# A minibinder against a Microbacteriaceae N-acetyltransferase domain

Target, an N-acetyltransferase domain-containing protein from Microbacteriaceae: MTDQTGDSGQTGDSGPEPTGNTVDVRDNPGEQRFEAWFGGELAGIAFYQLQAGQLTFTHTEVQPGFEGHGIGGALANGALTAARASGAPVVPLCPFIADYIRKHPAFLDLVPGPVQKRLEL

Starting design, a minibinder of 90 residues: SISYDDLLEIIYLIFLRRLERRRGSPRSYSDEDYDMLFDFIDELKEFYEDYEEYRDDPEEFMERYEEYFEDEEIRRAFRRFWRRRRFRAA

Co-folded model of the target and the binder:
Amino acid sequence: MTDQTGDSGQTGDSGPEPTGNTVDVRDNPGEQRFEAWFGGELAGIAFYQLQAGQLTFTHTEVQPGFEGHGIGGALANGALTAARASGAPVVPLCPFIADYIRKHPAFLDLVPGPVQKRLEL
Amino acid sequence: SISYDDLLEIIYLIFLRRLERRRGSPRSYSDEDYDMLFDFIDELKEFYEDYEEYRDDPEEFMERYEEYFEDEEIRRAFRRFWRRRRFRAA
């Protein structure tokens, strides 16, 4: 059993793409989550609900084995940047996203005033 | 251990069902909608202690709190949450 040579075995070296294991943040609306990909693997997830034109973040995970690579911060930054681009208000029920906004107040204007008050942002 | 924050996904989905019943599909949340959301989250804080007691029996938990789990979509979401929790709990 030696030949699992699907076409994926020769993928990564043909181009000048940056390969320094950067975090790639993607929206997956079918699963209602933002995804952080690191080294071609799914390393983190931020679940959301899009209702009434707003993004409510409920839970964030960094997958086992990916701690210490800035996954959570990149995920929060990517998700909040995407929310700004779409014009969607953000309701950060997830403590990780709320904490990220406290540390990066440039995103505070995404959060409705009543929510800012209740979460003490 | 499980915190109330770990249940926020399901709590929010139950809130959305209640909001839909009251207002249909609003274009945006009013200040009252936000107050209702946070009041509902506060109401269900005690939910956490009972959730811990039934950690190995999600169907019994849903039966005991059936008024929150009447919607099959909510029940399916809770089962998915329960499966994901296993990967974080020892």

At the outset, binder helix 1 lies across the target strands carrying Q49, Q51, T56 and T58 and reaches target L93 and P95. Helix 2 meets target Q54, L93 and the largely helical stretch from P112 to L119. The binder's C-terminal tail approaches target F47 and H59.

All structures here are computer models, and every effect on binding is predicted from them rather than measured. Each step modifies the best design so far and is compared with it.

## Helix 2, the tail and their surroundings

Step 1 combines Y to M at position 34 with F to E at position 38, and is strongly disfavored by the calculation. Originally, binder Y34 hydrogen-bonds to target Q54 and rests against P112, P114 and V115, while binder F38 covers target L93, V115, R118 and L119. The variant cannot be placed reliably. Losing both rings and bringing a charge to a mostly nonpolar patch are plausible causes, but the substitutions cannot be judged separately.

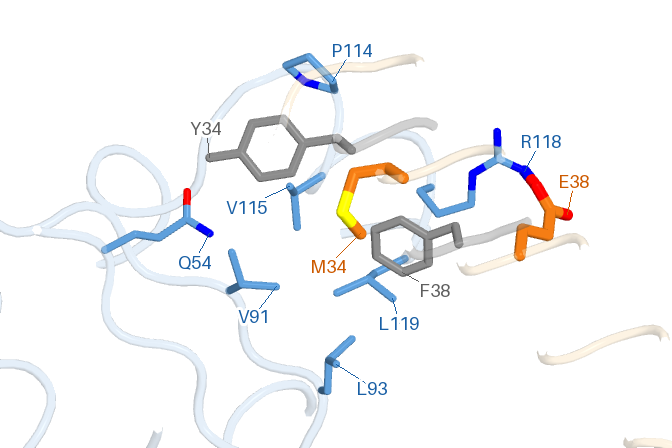
Positions 34 (Y to M) and 38 (F to E), with old side chains in gray, new ones in orange and target residues, including Q54, L93, V115 and R118, in blue. These views use one predicted model apiece and draw its polar contacts as dashes; the text goes by what most predictions agree on, which may be fewer bonds.

Step 2, F to W at position 87 in the tail, leaves the prediction essentially unchanged. The phenylalanine has no lasting contact with the target, and the larger tryptophan only grazes target Q63. The substitution is not kept.

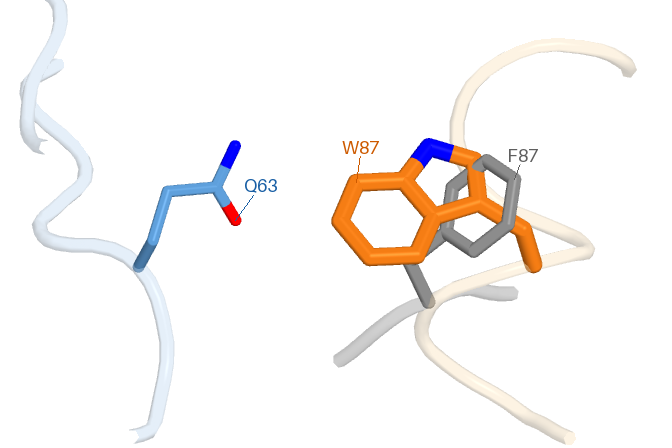
F to W at position 87, with target Q63.

In step 3, F to Y at position 38 is disfavored by the calculation. The ring keeps the same partners and binder Y34 gains target V91, but binder I41 loses target L93. The added hydroxyl may be poorly accommodated among these nonpolar side chains.

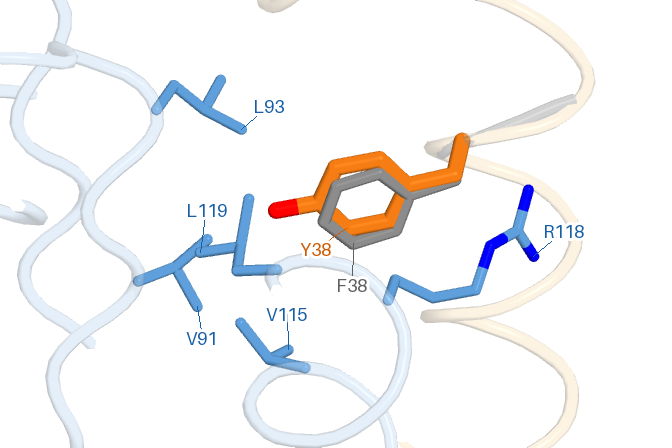
F to Y at position 38, with target L93, V115, R118 and L119.

Step 4 changes Y to G at position 34, which the calculation strongly disfavors. No dependable binding arrangement emerges. Glycine has no side chain to cover target Q54, P112, P114 and V115, and it also tends to destabilize helices, so either effect could contribute.

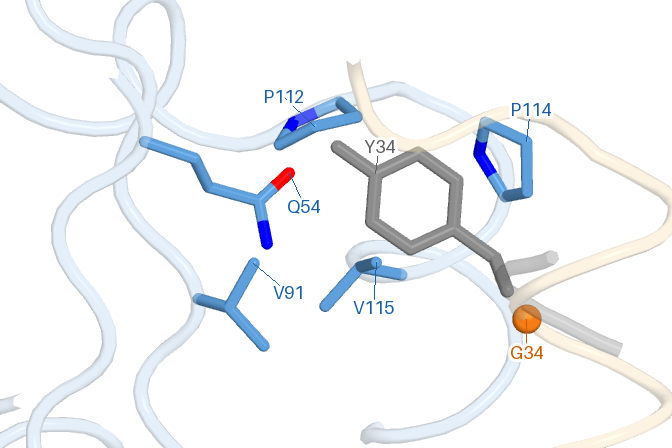
Y to G at position 34, with target Q54, P112, P114 and V115.

Step 5 pairs L to E at position 8, in helix 1, with F to Y at position 38, and is disfavored. Binder E8 still touches target L93, and Y38 adds a hydrogen bond involving the backbone with target R118. However, binder Y12, L13 and I41 lose contact with target T58, Q49 and L93, respectively. Since Y38 is already disfavored alone, the effect of the glutamate is unclear.

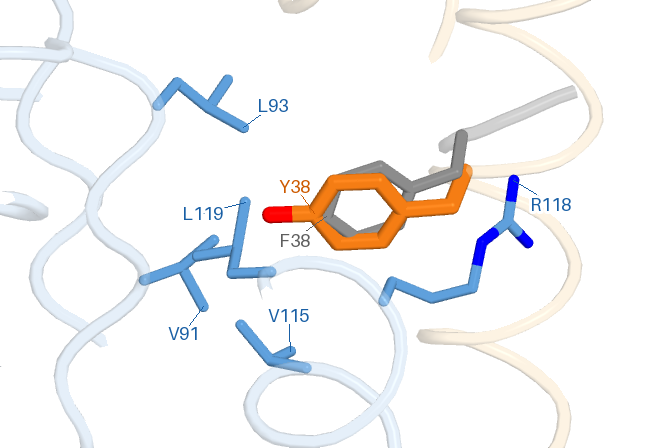
F to Y at position 38, with target V91, L93, V115, R118 and L119.

Step 6 makes F to W at position 87 together with A to L at position 90. The calculation favors the pair, and both are carried forward. Neither original residue holds steadily to the target. Now W87 lies against target L42, G44, I45 and E61 through P64, while L90 contacts target T60, V62 and F96. Backbone hydrogen bonds join binder L90 to target T60 and binder R88 to target V62, much as neighboring strands pair. W87 alone makes no difference, so the leucine, by itself or with the tryptophan, appears to fasten the tail.

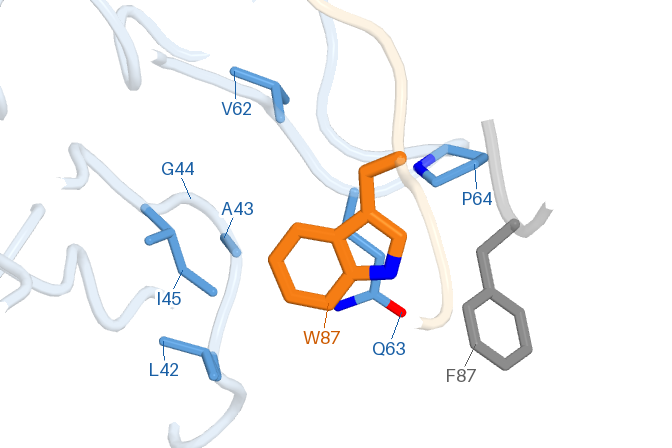
F to W at position 87, with target L42, G44, I45, V62 and P64 and the old binder superimposed on the new pose.

## Helix 1 and the following loop

Step 7, Y to R at position 12, is strongly disfavored by the calculation. Binder Y12 sits against target Q49, T56, T58 and L93 and hydrogen-bonds to T56, whereas the arginine variant has no credible pose. A flexible, charged chain is probably a poor replacement for a flat ring on this uncharged surface.

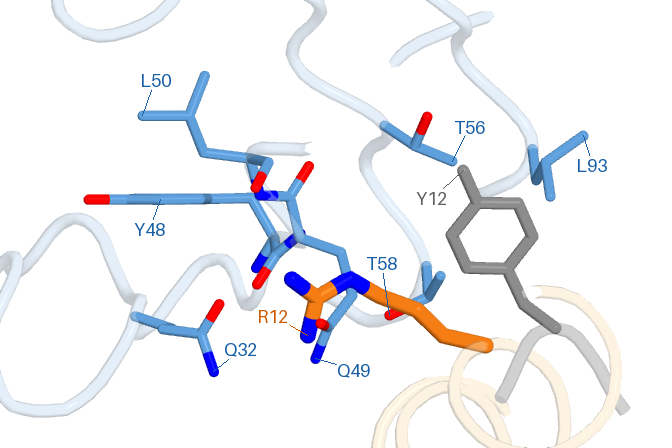
Y to R at position 12, with target Q49, T56, T58 and L93 and the variant superimposed on the earlier pose.

Step 8 introduces E to M at position 9 and Y to F at position 29, a combination the calculation favors. Where binder E9 only skims target F47, T58 and H59, methionine settles against them, as suits a pliable nonpolar chain beside aromatic rings. F29, in the loop, keeps the tyrosine's contacts with target A52 and Q54. In the tail, binder R84 gains a salt bridge and W87 a backbone hydrogen bond, both with target E61. The contacts point toward M9, though neither substitution is tested alone. Both are retained.

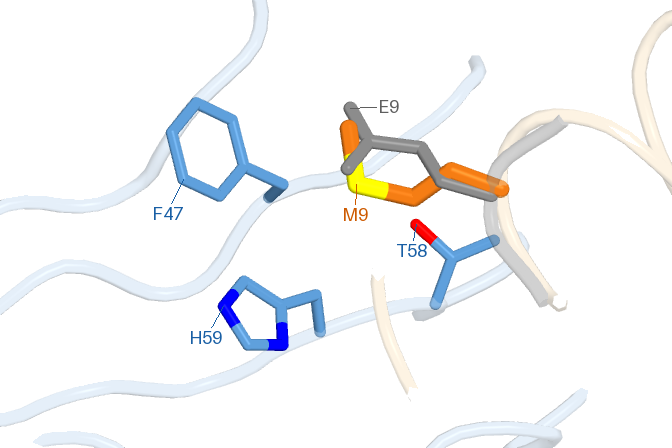
E to M at position 9, with target F47, T58 and H59.

## Around target Q54

In step 9, Y to L at position 34 with R to Q at position 84 is disfavored by the calculation. L34 keeps target P112 and V115 but loses Q54 and P114. Binder Q84 gives up the arginine's contact with target F47, its hydrogen bond to H59 and its salt bridge with E61. Either loss could account for the result.

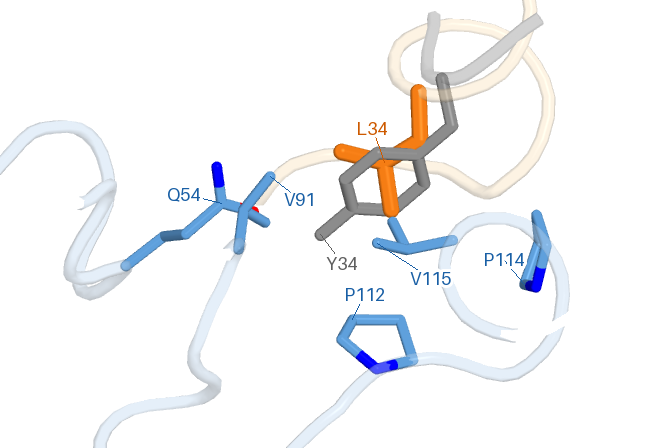
Y to L at position 34, with target Q54, P112, P114 and V115.

The calculation is indifferent to step 10, Y to F at position 34, and tyrosine stays. Phenylalanine cannot make the side-chain hydrogen bond to target Q54, yet it preserves the packing and adds target V91. This suggests that the ring matters more than its hydroxyl.

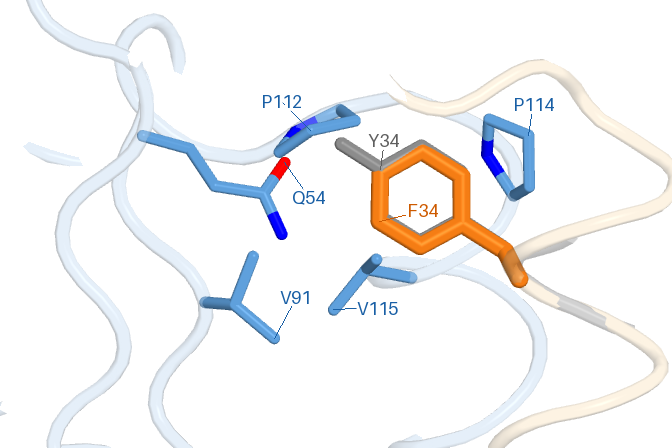
Y to F at position 34, with target Q54, V91, P112, P114 and V115.

Step 11, R to K at position 27, has no appreciable effect and is not adopted. Both positively charged side chains merely brush target A52 and G53 from the loop. Binder L8 loses its contact with target L93, without evident cost.

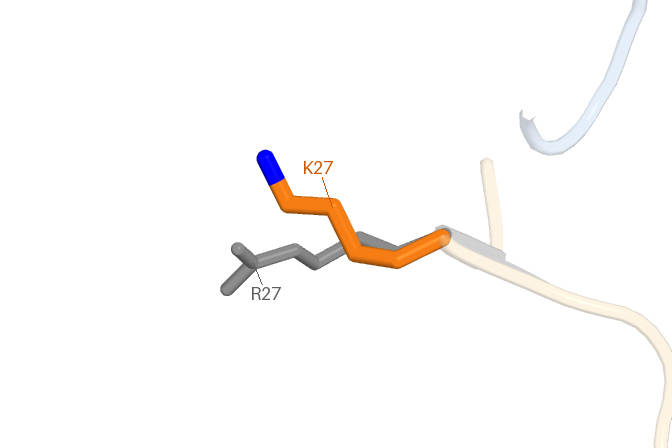
R to K at position 27, with no target residue near enough to be drawn.

Step 12 changes F to W at position 29 and is strongly disfavored. Binder F29 fits against target A52 and Q54, but with tryptophan the model finds no convincing placement. The double ring may be too bulky for a site that accepts tyrosine and phenylalanine.

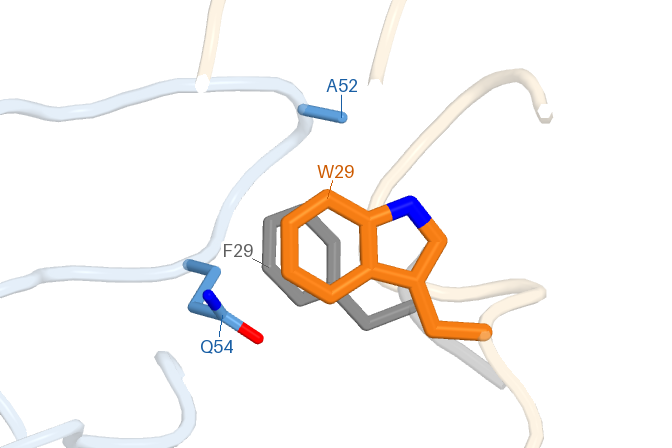
F to W at position 29, with target A52 and Q54.

Step 13 joins R to K at position 27 with Y to N at position 34, and the calculation disfavors it. Binder K27 remains peripheral and is neutral alone, which implicates the asparagine. N34 still hydrogen-bonds to target Q54 and touches V115, but loses P112 and P114. The hydrogen bond apparently cannot replace a ring's packing against these prolines.

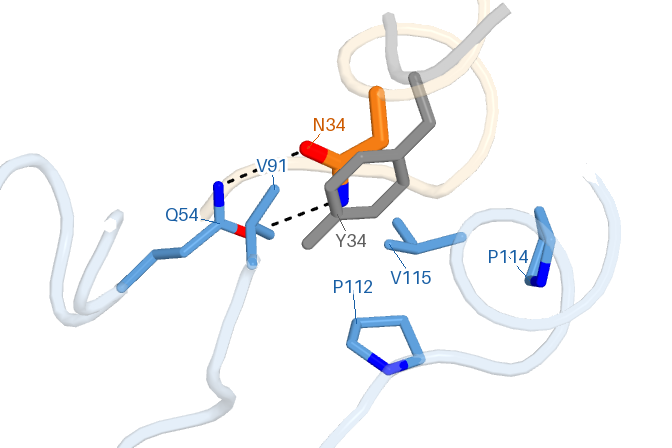
Y to N at position 34, with target Q54, P112, P114 and V115.

## The chain ends near target H59 and T60

In step 14, D to S at position 5 is favored by the calculation and carried forward. By this stage binder D5 touches and hydrogen-bonds to target H59, and serine does the same. Its neighbor D6 now also contacts H59 and forms a backbone hydrogen bond with it. The smaller, uncharged residue may let the start of helix 1 sit closer. The gain comes although binder M9 loses target T58 and binder D42 loses its salt bridge with target R118.

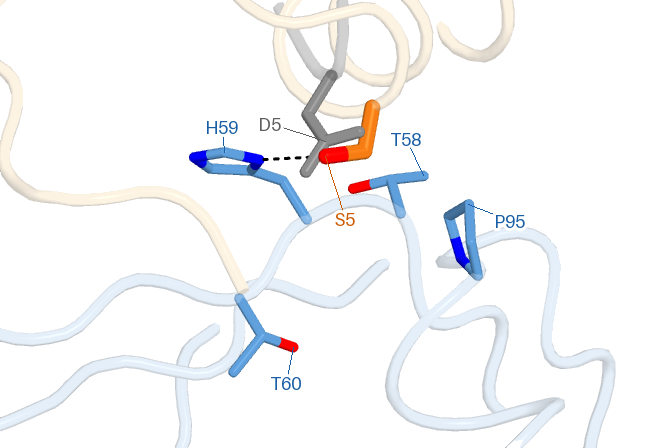
D to S at position 5, with target T58, H59, T60 and P95.

Step 15, L to T at position 90, is disfavored by the calculation. Threonine keeps neither the leucine's packing on target T60, V62 and F96 nor its backbone bond to T60. The backbone pairing of binder R88 with target V62 also disappears. A shorter, more polar side chain seems unable to hold the tail in place.

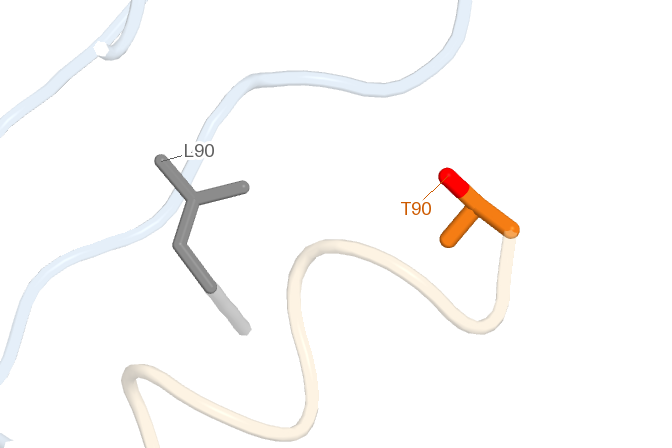
L to T at position 90, with the old binder superimposed on the new pose and no target residue near enough to be drawn.

## Helix 2 at target R118, and the tail

Step 16 combines D to E at position 35 with I to L at position 41, and the prediction hardly moves. E35 maintains the salt bridge with target R118 and L41 the contact with target L93, although binder D31 loses target P114. Both substitutions conserve the original chemistry, and neither is kept.

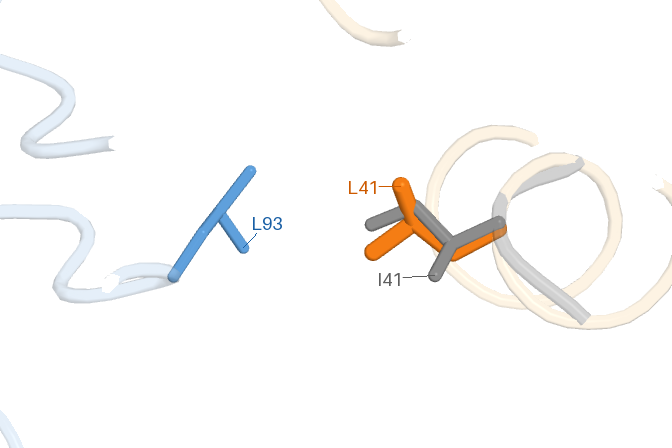
I to L at position 41, with target L93.

Step 17, D to N at position 35 with R to I at position 85, is likewise neutral and is set aside. Binder N35 loses the salt bridge and only just reaches target R118. Position 85 stays at the fringe of target E61, and binder R88 gains contact with target E67. The lost salt bridge seems dispensable, perhaps because binder D39 also pairs with R118.

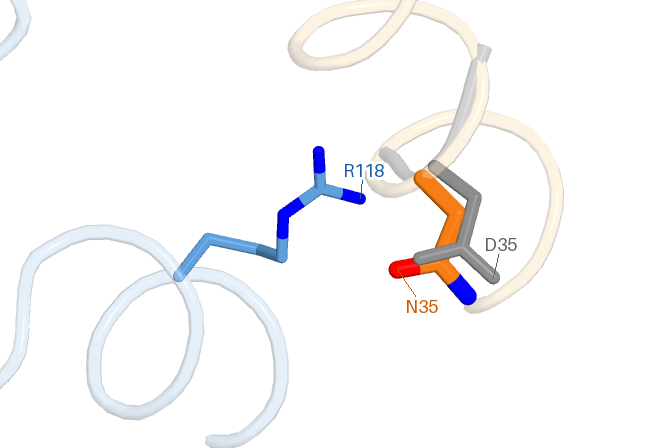
D to N at position 35, with target R118.

Step 18 makes L to F at position 90, which the calculation disfavors. Like threonine, phenylalanine fails to stay on target T60, V62 and F96, and the backbone bond to T60 goes. Nonpolar character alone is apparently insufficient, and the site seems to select for leucine's size and shape.

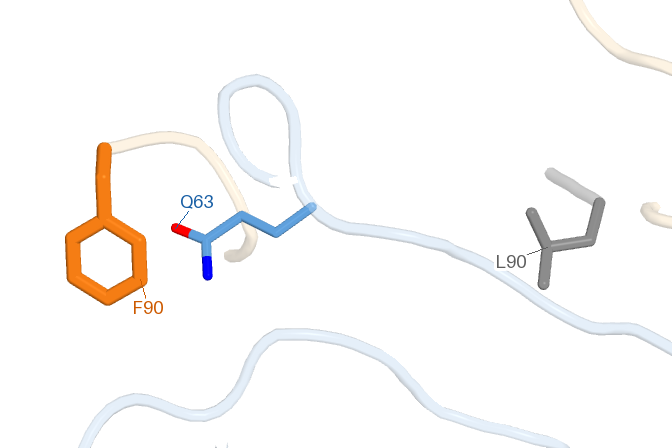
L to F at position 90, with target Q63 and the old binder superimposed on the new pose.

Step 19 pairs F to I at position 38 with A to H at position 89, and is strongly disfavored by the calculation. I38 retains only target R118, losing L93, V115 and L119. Binder H89 loses the alanine's faint contacts with target H59, T60 and E61, and binder D6 leaves H59. The uncovered nonpolar patch is a likely cause, but the histidine may share responsibility.

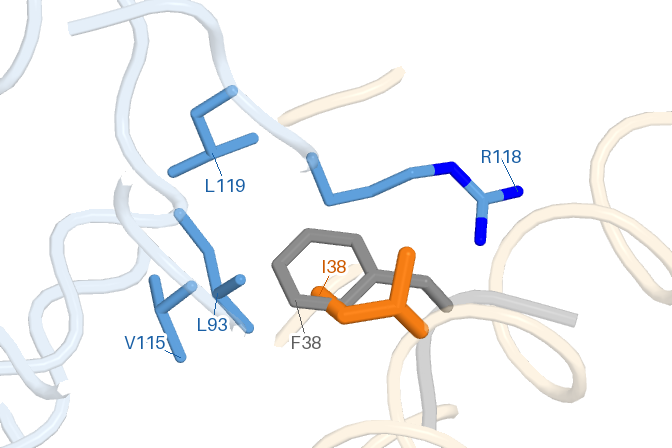
F to I at position 38, with target L93, V115, R118 and L119.

## The assembled interface

The best design overall comes from step 14 and differs from the start at S5, M9, F29, W87 and L90. The calculation strongly favors it over the starting design and models its interface with confidence.

Final design: SISYSDLLMIIYLIFLRRLERRRGSPRSFSDEDYDMLFDFIDELKEFYEDYEEYRDDPEEFMERYEEYFEDEEIRRAFRRFWRRRRWRAL

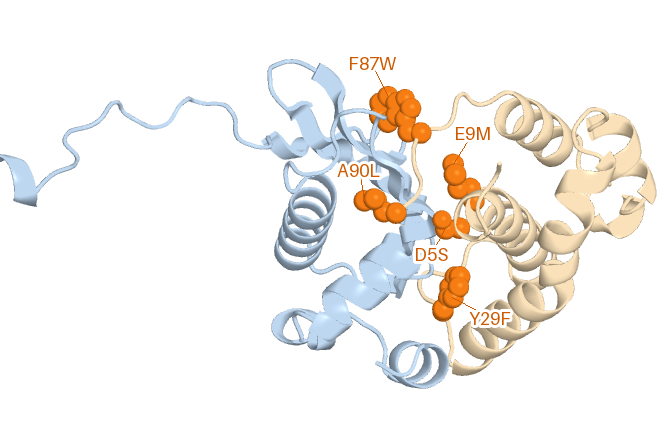
The final complex, with the target in pale blue, the binder in pale orange and side chains that differ from the start as orange spheres.

The predictions favor an interface built on aromatic binder residues: tyrosine at 12 over target T56 and T58, tyrosine or phenylalanine at 34 against target P112, P114 and V115, and phenylalanine at 38 over target L93, V115 and L119. Around them, they favor serine at 5 beside target H59 and methionine at 9 against target F47, the latter tested only together with phenylalanine at 29. In the tail, they favor tryptophan at 87 with leucine at 90, which accompanies backbone pairing with target T60 and V62. Acidic residues complement target R118, though individual salt bridges appear expendable.

The calculation argues against arginine at 12, tryptophan at 29, tyrosine at 38, and threonine or phenylalanine at 90. It also disfavors every tested design lacking a ring at 34 or 38. On this target, predicted binding appears to depend more on well-fitted packing than on any single side-chain hydrogen bond or charge pair.